# Designing a nanobody against a YCII-related domain

A tryptophan is the landmark of this site on a YCII-related domain-containing protein from Alphaproteobacteria. It sits among glutamates on a helix, near a largely hydrophobic strand. The binder is a 125-residue nanobody. None of these designs has been made or assayed, so structures and binding effects alike are predictions.

Target sequence: MIQLIYLQPGERMPHLSDDEPWLTVEASADGRFLGSGYGFKPSGEGVLYVSLPESDVSIEAALAAATEWAGEQGVPHIWVRTSPD

Starting nanobody: QVQLVESGGGLVQPGGSLRLSCAASGFTFSDYDMNWVRQPPGKGLEWVSDISADDGTTTYADSVEGRFTIIRDNDKKMVYLQMTSLKTEDTAVYYCARGPGKDSESSPYAYLEYEGQGTQVTVSS

Predicted complex (target, then binder):
């Protein structure tokens, strides 16, 4: 089960070690919701998650895309910011 | 082993231009879409641009459209990002990243392989 953790304005995701995957969905000042993340293949190679423009149009679309990737990569949390900094 | 080496970043004034380069090795370069992504200070990753392996079609984030141009050279296994009319908001570490291969199905996100250190672009008065 993937857990959503909502950040308050100005609050930051905890520092993770370089070998820990992470995933965020963040509101942008232009009204979009940008997903980004970093993970690892089983071989140890780094992989990036970046939301596409079609997924940036709403929080629901951004979270659906991020949740799919989190499930594939075994990432337990999505850090969510619903208001621009 | 897949390797992507970015270069060409630097300090530039607003309104200036830079061209970033990415040297690729360790995979069949012409089979893969190639991307630029960036990480502004204290923020997450932002997709910038894609160039298709299939037909060379380019796409851009709204924030850079009209100012940045992605270019690939399959013979040299290089990707470039020509940046013009730079703004302070363009300050970031820029990464090139390998996109899906020709067998990838459509997805609501980009799954990008990356092995570089990135190249710093700083736009400041």
């Amino acid at each position: 089960m993937i857990q959503l953790i909502y950040l308050q304005p100005g609050e930051r995701m905890p520092h993770l070690s370089d070998d820990e995957p992470w995933l965020t969905v963040e509101a942008s000042a232009d009204g979009r919701f940008l997903g980004s993340g970093y993970g690892f293949k089983p071989s140890g190679e780094g992989v990036l998650y970046v939301s596409l423009p079609e997924s940036d149009v709403s929080i629901e679309a951004a979270l659906a895309a991020a949740t799919e990737w989190a499930g594939e990569q075994g990432v337990p949390h999505i850090w969510v910011r619903t208001s621009p900094d | 082993q897949v390797q992507l080496v970015e270069s060409g970043g630097g300090l530039v004034q607003p309104g200036g231009s830079l061209r970033l380069s990415c040297a690729a090795s360790g995979f069949t370069f012409s089979d893969y879409d190639m991307n630029w992504v960036r990480q502004p200070p204290g923020k997450g990753l932002e997709w910038v641009s894609d160039i298709s392996a299939d037909d060379g079609t380019t796409t851009y984030a709204d924030s850079v459209e009209g100012r940045f141009t992605i270019i690939r050279d399959n013979d040299k296994k290089m990707v470039y990002l020509q940046m013009t009319s730079l703004k302070t908001e363009d300050t970031a570490v820029y990464y090139c990243a390998r996109g899906p291969g020709k067998d990838s199905e459509s997805s609501p996100y980009a799954y990008l392989e990356y092995e570089g250190q990135g190249t710093q672009v700083t736009v400041s008065s």

Numbering is sequential along each chain and does not follow an antibody scheme. Initially, binder Ala110 and Leu112 form backbone hydrogen bonds with Val50 and Leu48 of the target strand. Binder Tyr109 nestles against target Tyr49, Ala65, Glu68 and Trp69 and hydrogen bonds to Glu72. Elsewhere, binder Leu45 meets target Ser36 and Leu48, while binder Trp47 covers target Val50 and Pro53.

Each trial is built on and compared with the parent sequence, meaning the best design so far.

## Trial 1: A110G and Y111R

This pair is predicted to be strongly destabilizing for binding. In the parent, binder Ala110 bonds to the target strand and binder Tyr111 leans on target Val47. The variant cannot be placed reliably, so its contacts are unknown. Glycine may loosen the paired backbone, or arginine may suit the site poorly. Neither is kept.

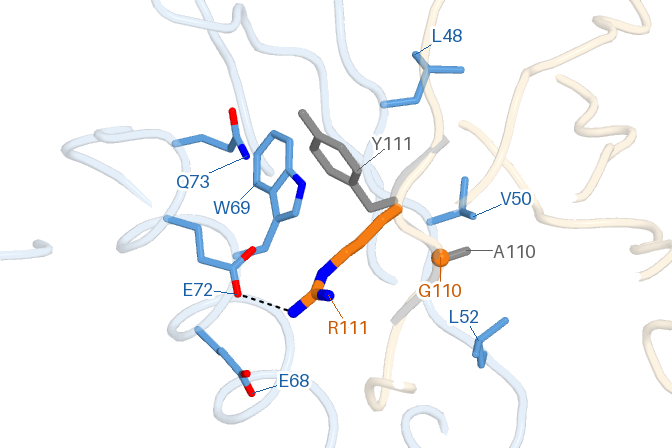
A110G and Y111R near target Val50, Trp69 and Gln73, with old side chains in gray, new ones in orange and target residues in blue. In every panel, a dashed line is a polar contact in that particular model; the text follows the consensus of the predictions, so the two can differ.

## Trial 2: A110W and Y111V

The predicted outcome is a large loss of affinity, and the parent stays. The same contacts with target Val50 and Val47 are at stake, and again no dependable bound structure emerges. Tryptophan could be too bulky beside the strand, but its effect cannot be separated from that of valine.

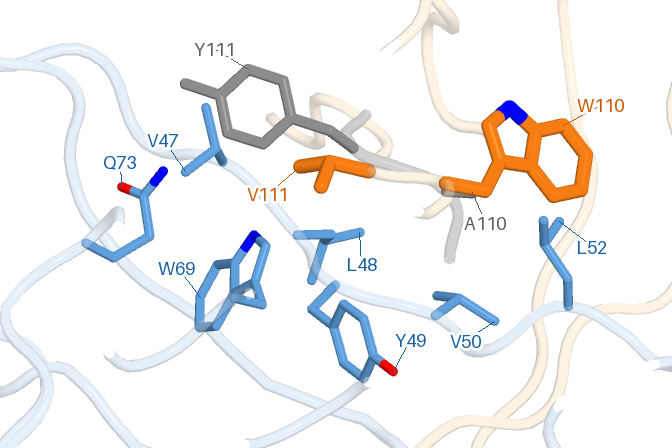
A110W and Y111V beside target Val47, Val50 and Leu52.

## Trial 3: S107P, Y109N and L112I

Following these substitutions, the nanobody is expected to bind far less tightly, so they are discarded. In the parent, binder Ser107 grazes target Leu52, binder Leu112 pairs with the strand, and binder Tyr109 spans strand and helix. Losing that ring is a plausible cause, although three residues change and the variant's placement is uncertain.

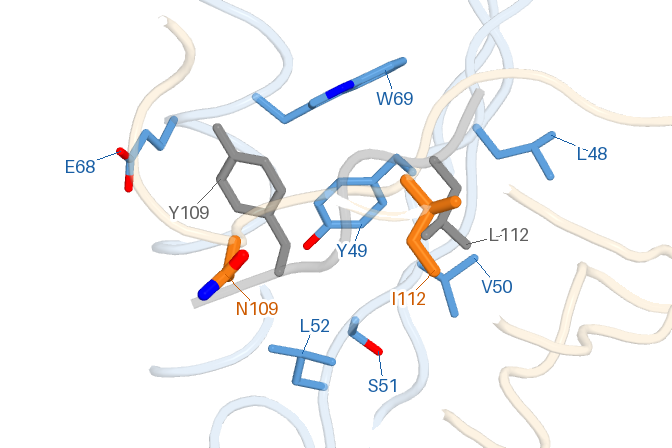
Y109N and L112I laid onto the parent's pose, near target Leu48, Tyr49 and Trp69.

## Trial 4: Y109L

With Y109L, predicted binding weakens, and tyrosine stays. There is no trustworthy model of the new contacts, but leucine lacks both the hydroxyl that bonds to target Glu72 and the ring that meets target Tyr49 and Trp69. Hydrophobicity alone appears insufficient here.

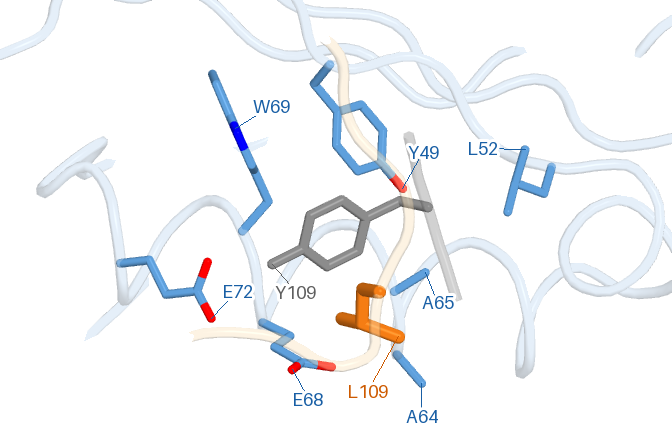
Y109L laid onto the parent's pose, among target Tyr49, Ala65, Trp69 and Glu72.

## Trial 5: Y114N

Computed binding goes down with Y114N, which is not kept. Both tyrosine and asparagine only brush target Gly46. The variant even gains contacts elsewhere, including a salt bridge from binder Glu46 to target Arg32, so the contacts do not explain the loss.

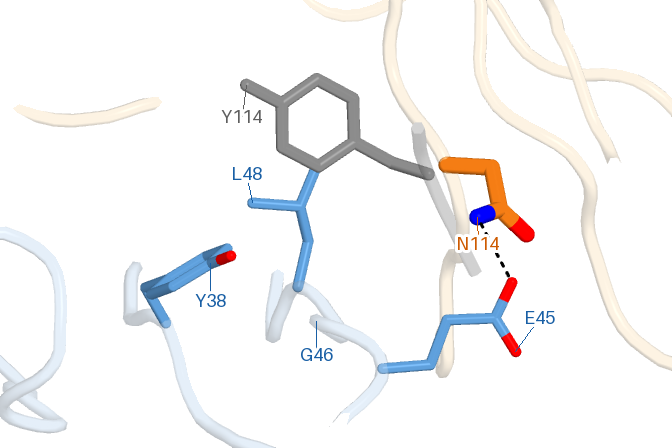
Y114N near target Tyr38, Gly46 and Leu48.

## Trial 6: Y111E

The Y111E variant is a keeper, predicted to bind better, and becomes the parent sequence. Where tyrosine rests against target Val47, glutamate hydrogen bonds to target Trp69 and Gln73. A carboxylate is a good acceptor for indole and amide NH groups, which probably explains how it helps beside an acidic helix. Binder Pro108 also gains a backbone hydrogen bond with target Leu52, and binder Glu46 a salt bridge with target Arg32.

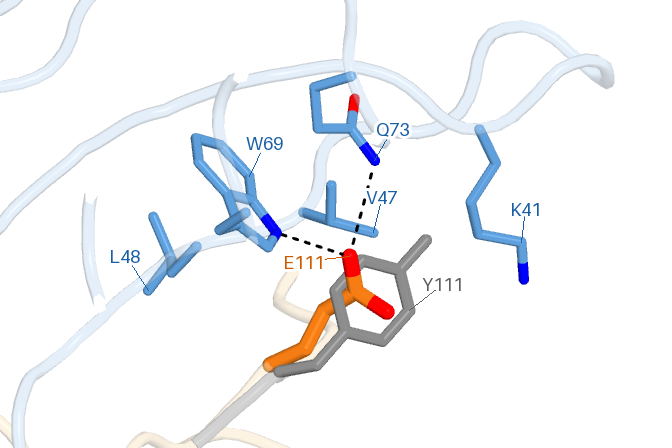
Y111E with target Val47, Trp69 and Gln73.

## Trial 7: P108Q, Y109D and L112F

The computed verdict on this trio is destabilizing for binding, leaving the parent in place. Binder Gln108 reaches target Trp69 and Glu72 but gives up the backbone bonds to target Leu52 and Ser55. Binder Asp109 loses the tyrosine's contacts and merely skims target Leu52. Binder Phe112 keeps its strand pairing and adds contact with target Val50, apparently too little to compensate.

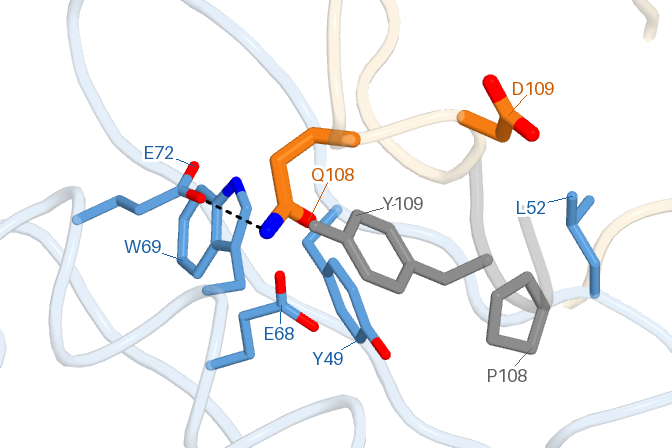
P108Q and Y109D near target Tyr49, Trp69 and Glu72, with the old binder laid onto the new pose.

## Trial 8: E105K and P108G

The prediction for this pair is a gain of affinity, and both are carried forward. Binder position 105 has no lasting target contact with either side chain. Binder Gly108 sheds proline's contacts with target Glu54 and Ala65 but retains the backbone bonds to target Leu52 and Ser55. Glycine may let those bonds form with less strain, and lysine may suit the acidic surface. This trial cannot distinguish the two.

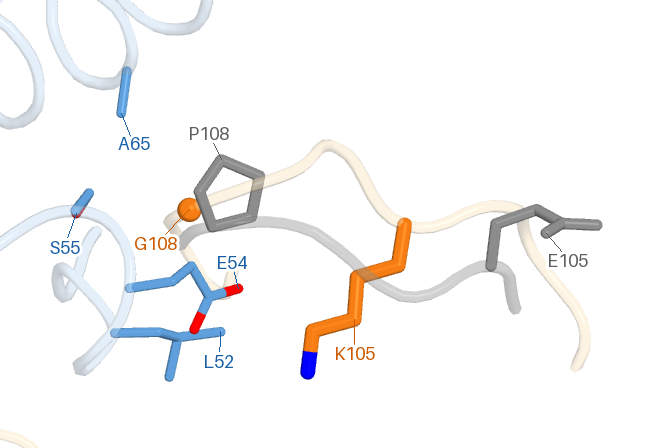
E105K and P108G with target Leu52, Glu54, Ser55 and Ala65.

## Trial 9: G108P, Y109F and A110L

After these substitutions, the nanobody is predicted to bind much less tightly, and none is kept. Binder Pro108 loses the backbone bond to target Leu52. Binder Phe109 still meets target Tyr49 and Trp69 but has no hydroxyl for target Glu72. Binder Leu110 adds side-chain contact with target Val50. The lost hydrogen bonds may outweigh that addition, though no single substitution can be blamed.

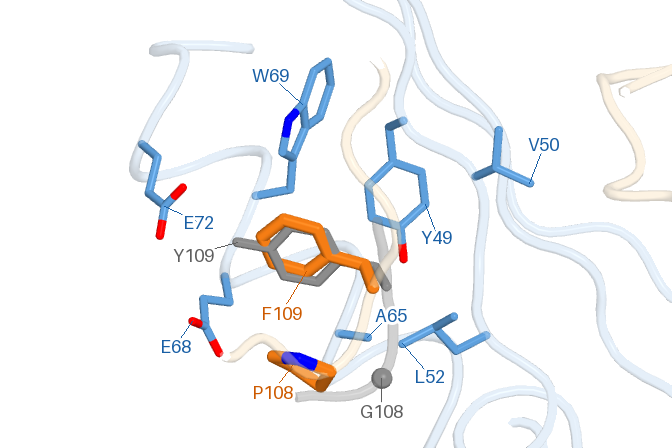
G108P and Y109F among target Tyr49, Leu52, Trp69 and Glu72.

## Trial 10: K105R, S106P and E113D

With these three, modelled binding holds about steady, and the parent is unchanged. Binder positions 105 and 106 make no persistent target contact before or after. The shorter Asp113 of the binder loses glutamate's packing against target Lys41 but preserves the salt bridge, suggesting that charge matters more than length.

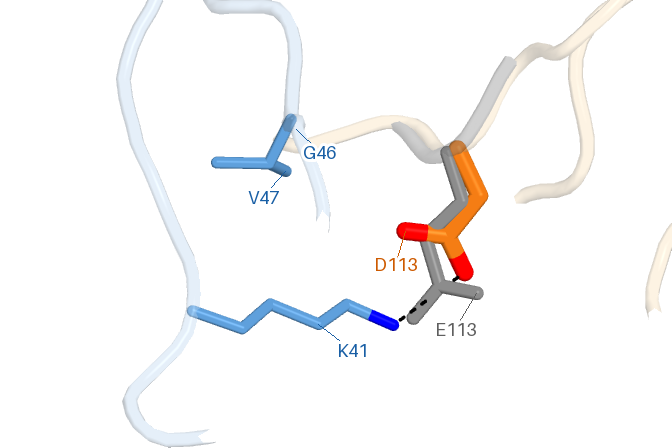
E113D beside target Lys41, Gly46 and Val47.

## Trial 11: A110I

Predicted binding goes up with A110I, which joins the parent sequence. Alanine's side chain touches only target Leu52, whereas isoleucine also reaches target Val50 and keeps the backbone bond to it. Beta-branched residues favor extended backbones, so isoleucine may support strand pairing while covering hydrophobic surface. Nearby, binder Glu111 settles against target Trp69, although binder Trp47 and Leu112 lose contact with target Val50.

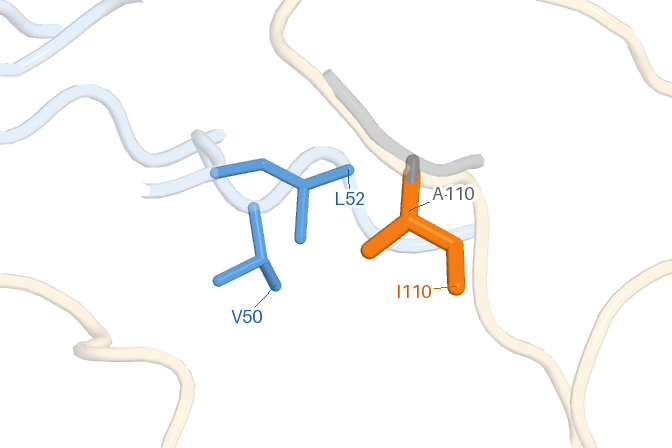
A110I beside target Val50 and Leu52.

## Trial 12: G108P

The G108P variant is one to drop, with far worse predicted binding. Proline keeps the backbone bonds to target Leu52 and Ser55 and adds packing against target Glu54 and Ala65. A backbone bond to Glu54 disappears, as does binder Val37's contact with target Val50. These changes look modest for so large a penalty, so proline's rigidity or bulk may be the problem.

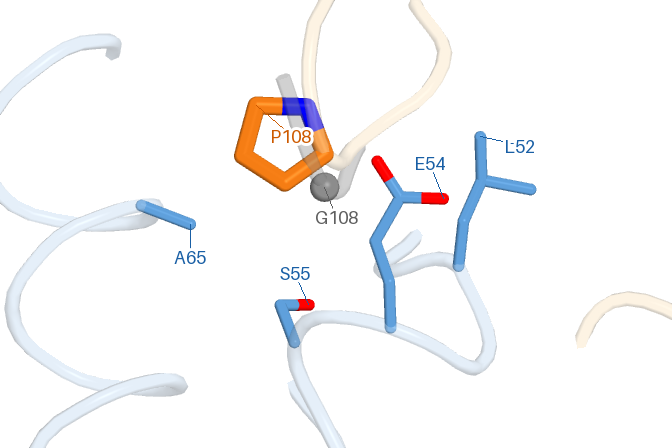
G108P with target Leu52, Glu54, Ser55 and Ala65.

## Trial 13: G108P and I110A

Together these reversions are computed to destabilize binding, and the parent stays. Binder Pro108 again trades the bond to target Glu54 for packing, and binder Ala110 loses side-chain contact with target Val50. The loss is milder than with G108P alone, which suggests that the two positions do not act independently.

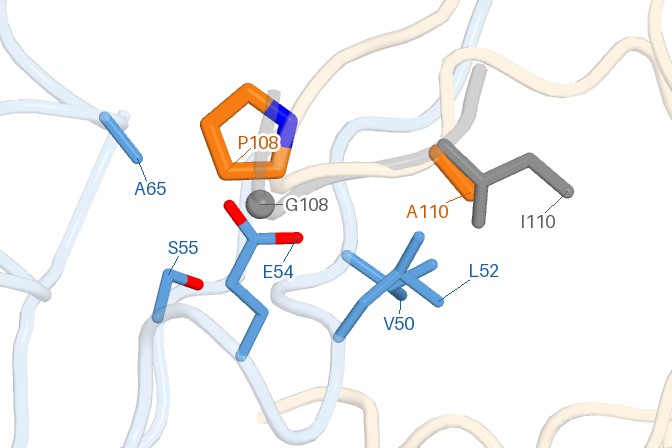
G108P and I110A near target Val50, Leu52, Glu54 and Ala65.

## Trial 14: P100S, D103G and S106Y

The predicted result is a gain of affinity, and all three enter the parent sequence. None of these binder positions holds a steady target contact before or after. Binder Lys105 now lies against target Glu54, while some contacts fade, including binder Ile110's packing with target Val50. The contacts do not account for the gain, though a change in the loop's preferred shape might.

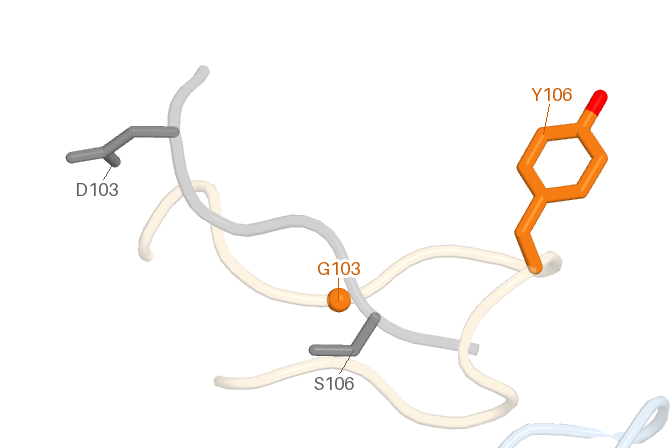
D103G and S106Y, with the old binder laid onto the new pose and no target residue close enough to draw.

## Trial 15: K105E

Following K105E, the nanobody is expected to bind about as tightly as the parent, which keeps its lysine. Both side chains touch target Glu54. Glutamate brings like charges together at no evident cost, perhaps because water screens them.

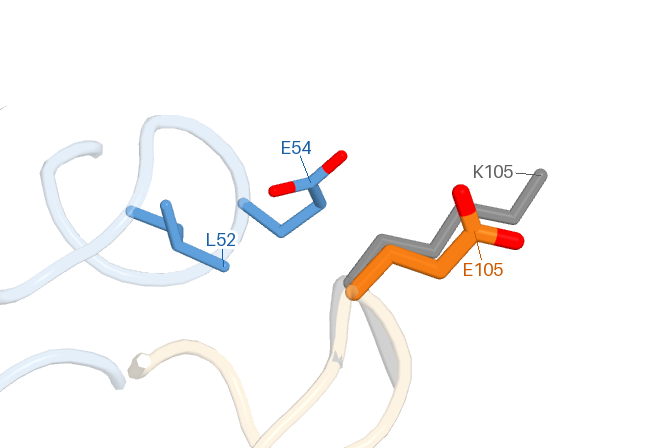
K105E near target Leu52 and Glu54.

## Trial 16: K105R

With K105R, predicted binding is essentially steady, and lysine again stays. Arginine rests against target Glu54 as lysine does. This indifference to charge at binder position 105, together with trial 12, points to glycine as the likely source of the gain in trial 8.

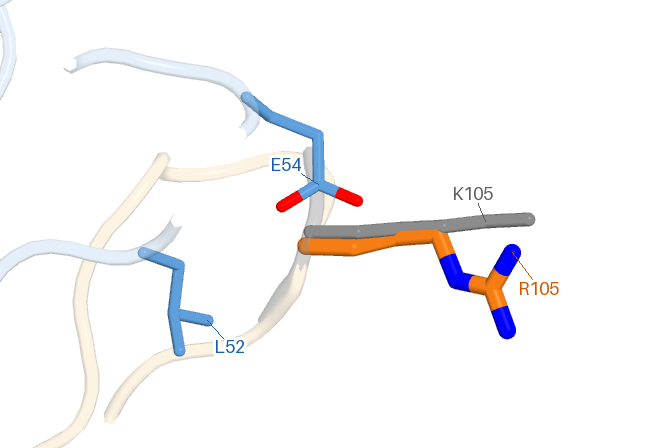
K105R near target Leu52 and Glu54.

## Trial 17: G108L

Computed binding goes down sharply with G108L, so glycine remains. Leucine preserves the backbone bonds to target Leu52 and Ser55 and presses against target Glu54, Ser55 and Ala65, while binder Lys105 loses its contact with Glu54. Since leucine and proline both fare poorly despite touching more surface, this position probably needs glycine's small size or its unusual backbone angles.

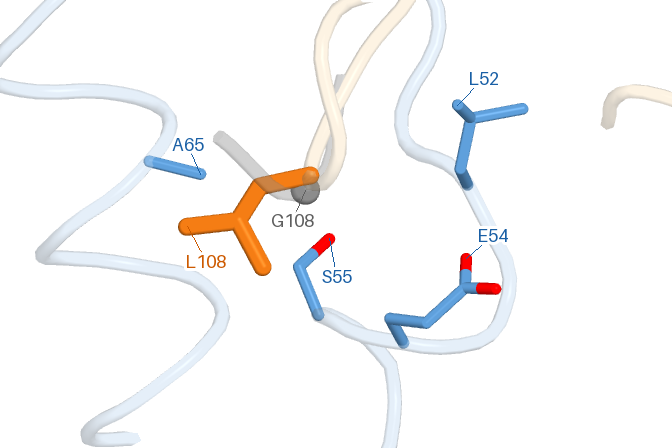
G108L among target Leu52, Glu54, Ser55 and Ala65.

## Trial 18: S107G and Y109K

This variant is predicted to bind far worse and is dropped. Binder position 107 stays at the fringe of target Ala65 and Glu68. Binder Lys109 lies along target Tyr49 and Trp69 and forms a salt bridge with Glu68, but loses tyrosine's contact with Ala65 and its hydrogen bond to Glu72. A salt bridge seems a poor replacement, although added flexibility at 107 may contribute.

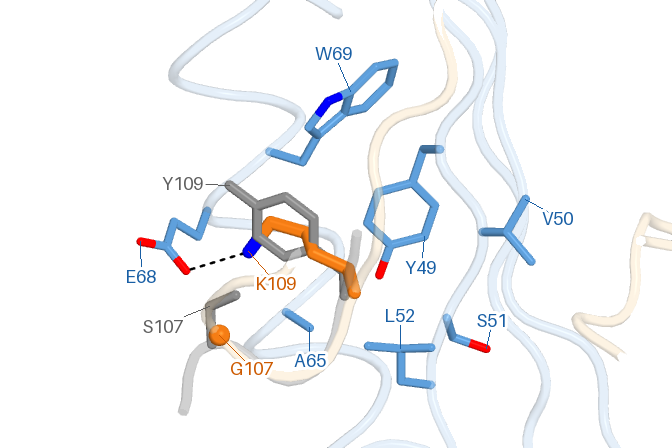
S107G and Y109K near target Tyr49, Ala65, Glu68 and Trp69.

## The best design

The design from trial 14 is best overall, with far better predicted binding than the starting nanobody. It carries P100S, D103G, E105K, S106Y, P108G, A110I and Y111E.

Final sequence: QVQLVESGGGLVQPGGSLRLSCAASGFTFSDYDMNWVRQPPGKGLEWVSDISADDGTTTYADSVEGRFTIIRDNDKKMVYLQMTSLKTEDTAVYYCARGSGKGSKYSGYIELEYEGQGTQVTVSS

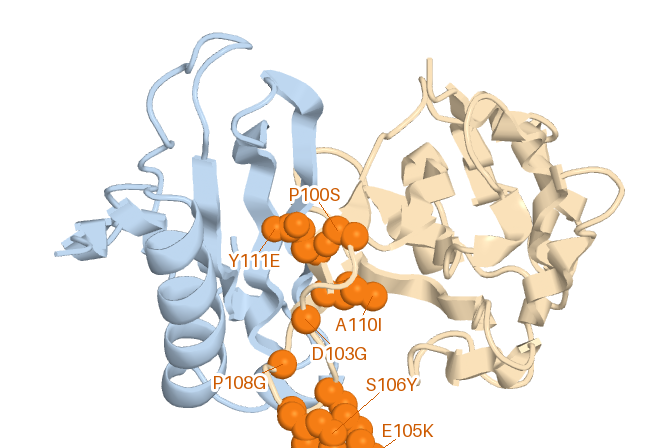
The whole final complex, with the target in pale blue, the binder in pale orange and side chains that differ from the start as orange spheres.

## What this target wants from a binder

The predictions favor an extended segment in which binder positions 108, 110 and 112 pair their backbones with target Leu52, Val50 and Leu48. Glycine does best at 108. Tyrosine at 109 supplies a ring for target Tyr49 and Trp69 and a hydroxyl for Glu72. Isoleucine at 110 suits the hydrophobic surface around target Leu52, and glutamate at 111 accepts a hydrogen bond from target Trp69. At 113, either acidic residue appears able to serve target Lys41.

Binder Val37, Leu45 and Trp47 add hydrophobic contact, and binder Glu46 pairs with target Arg32, though no trial varies them. Binder position 105 tolerates either charge, and loop substitutions away from the interface can help as a group.

The predictions argue against proline or leucine at binder position 108, leucine at 109 and asparagine at 114. Every other replacement of Tyr109, and glycine or tryptophan at 110, also accompanies weaker predicted binding, but these occur only in combinations. Extra contacts alone are an unreliable guide, as position 108 shows: the favored residue there has no side chain to offer.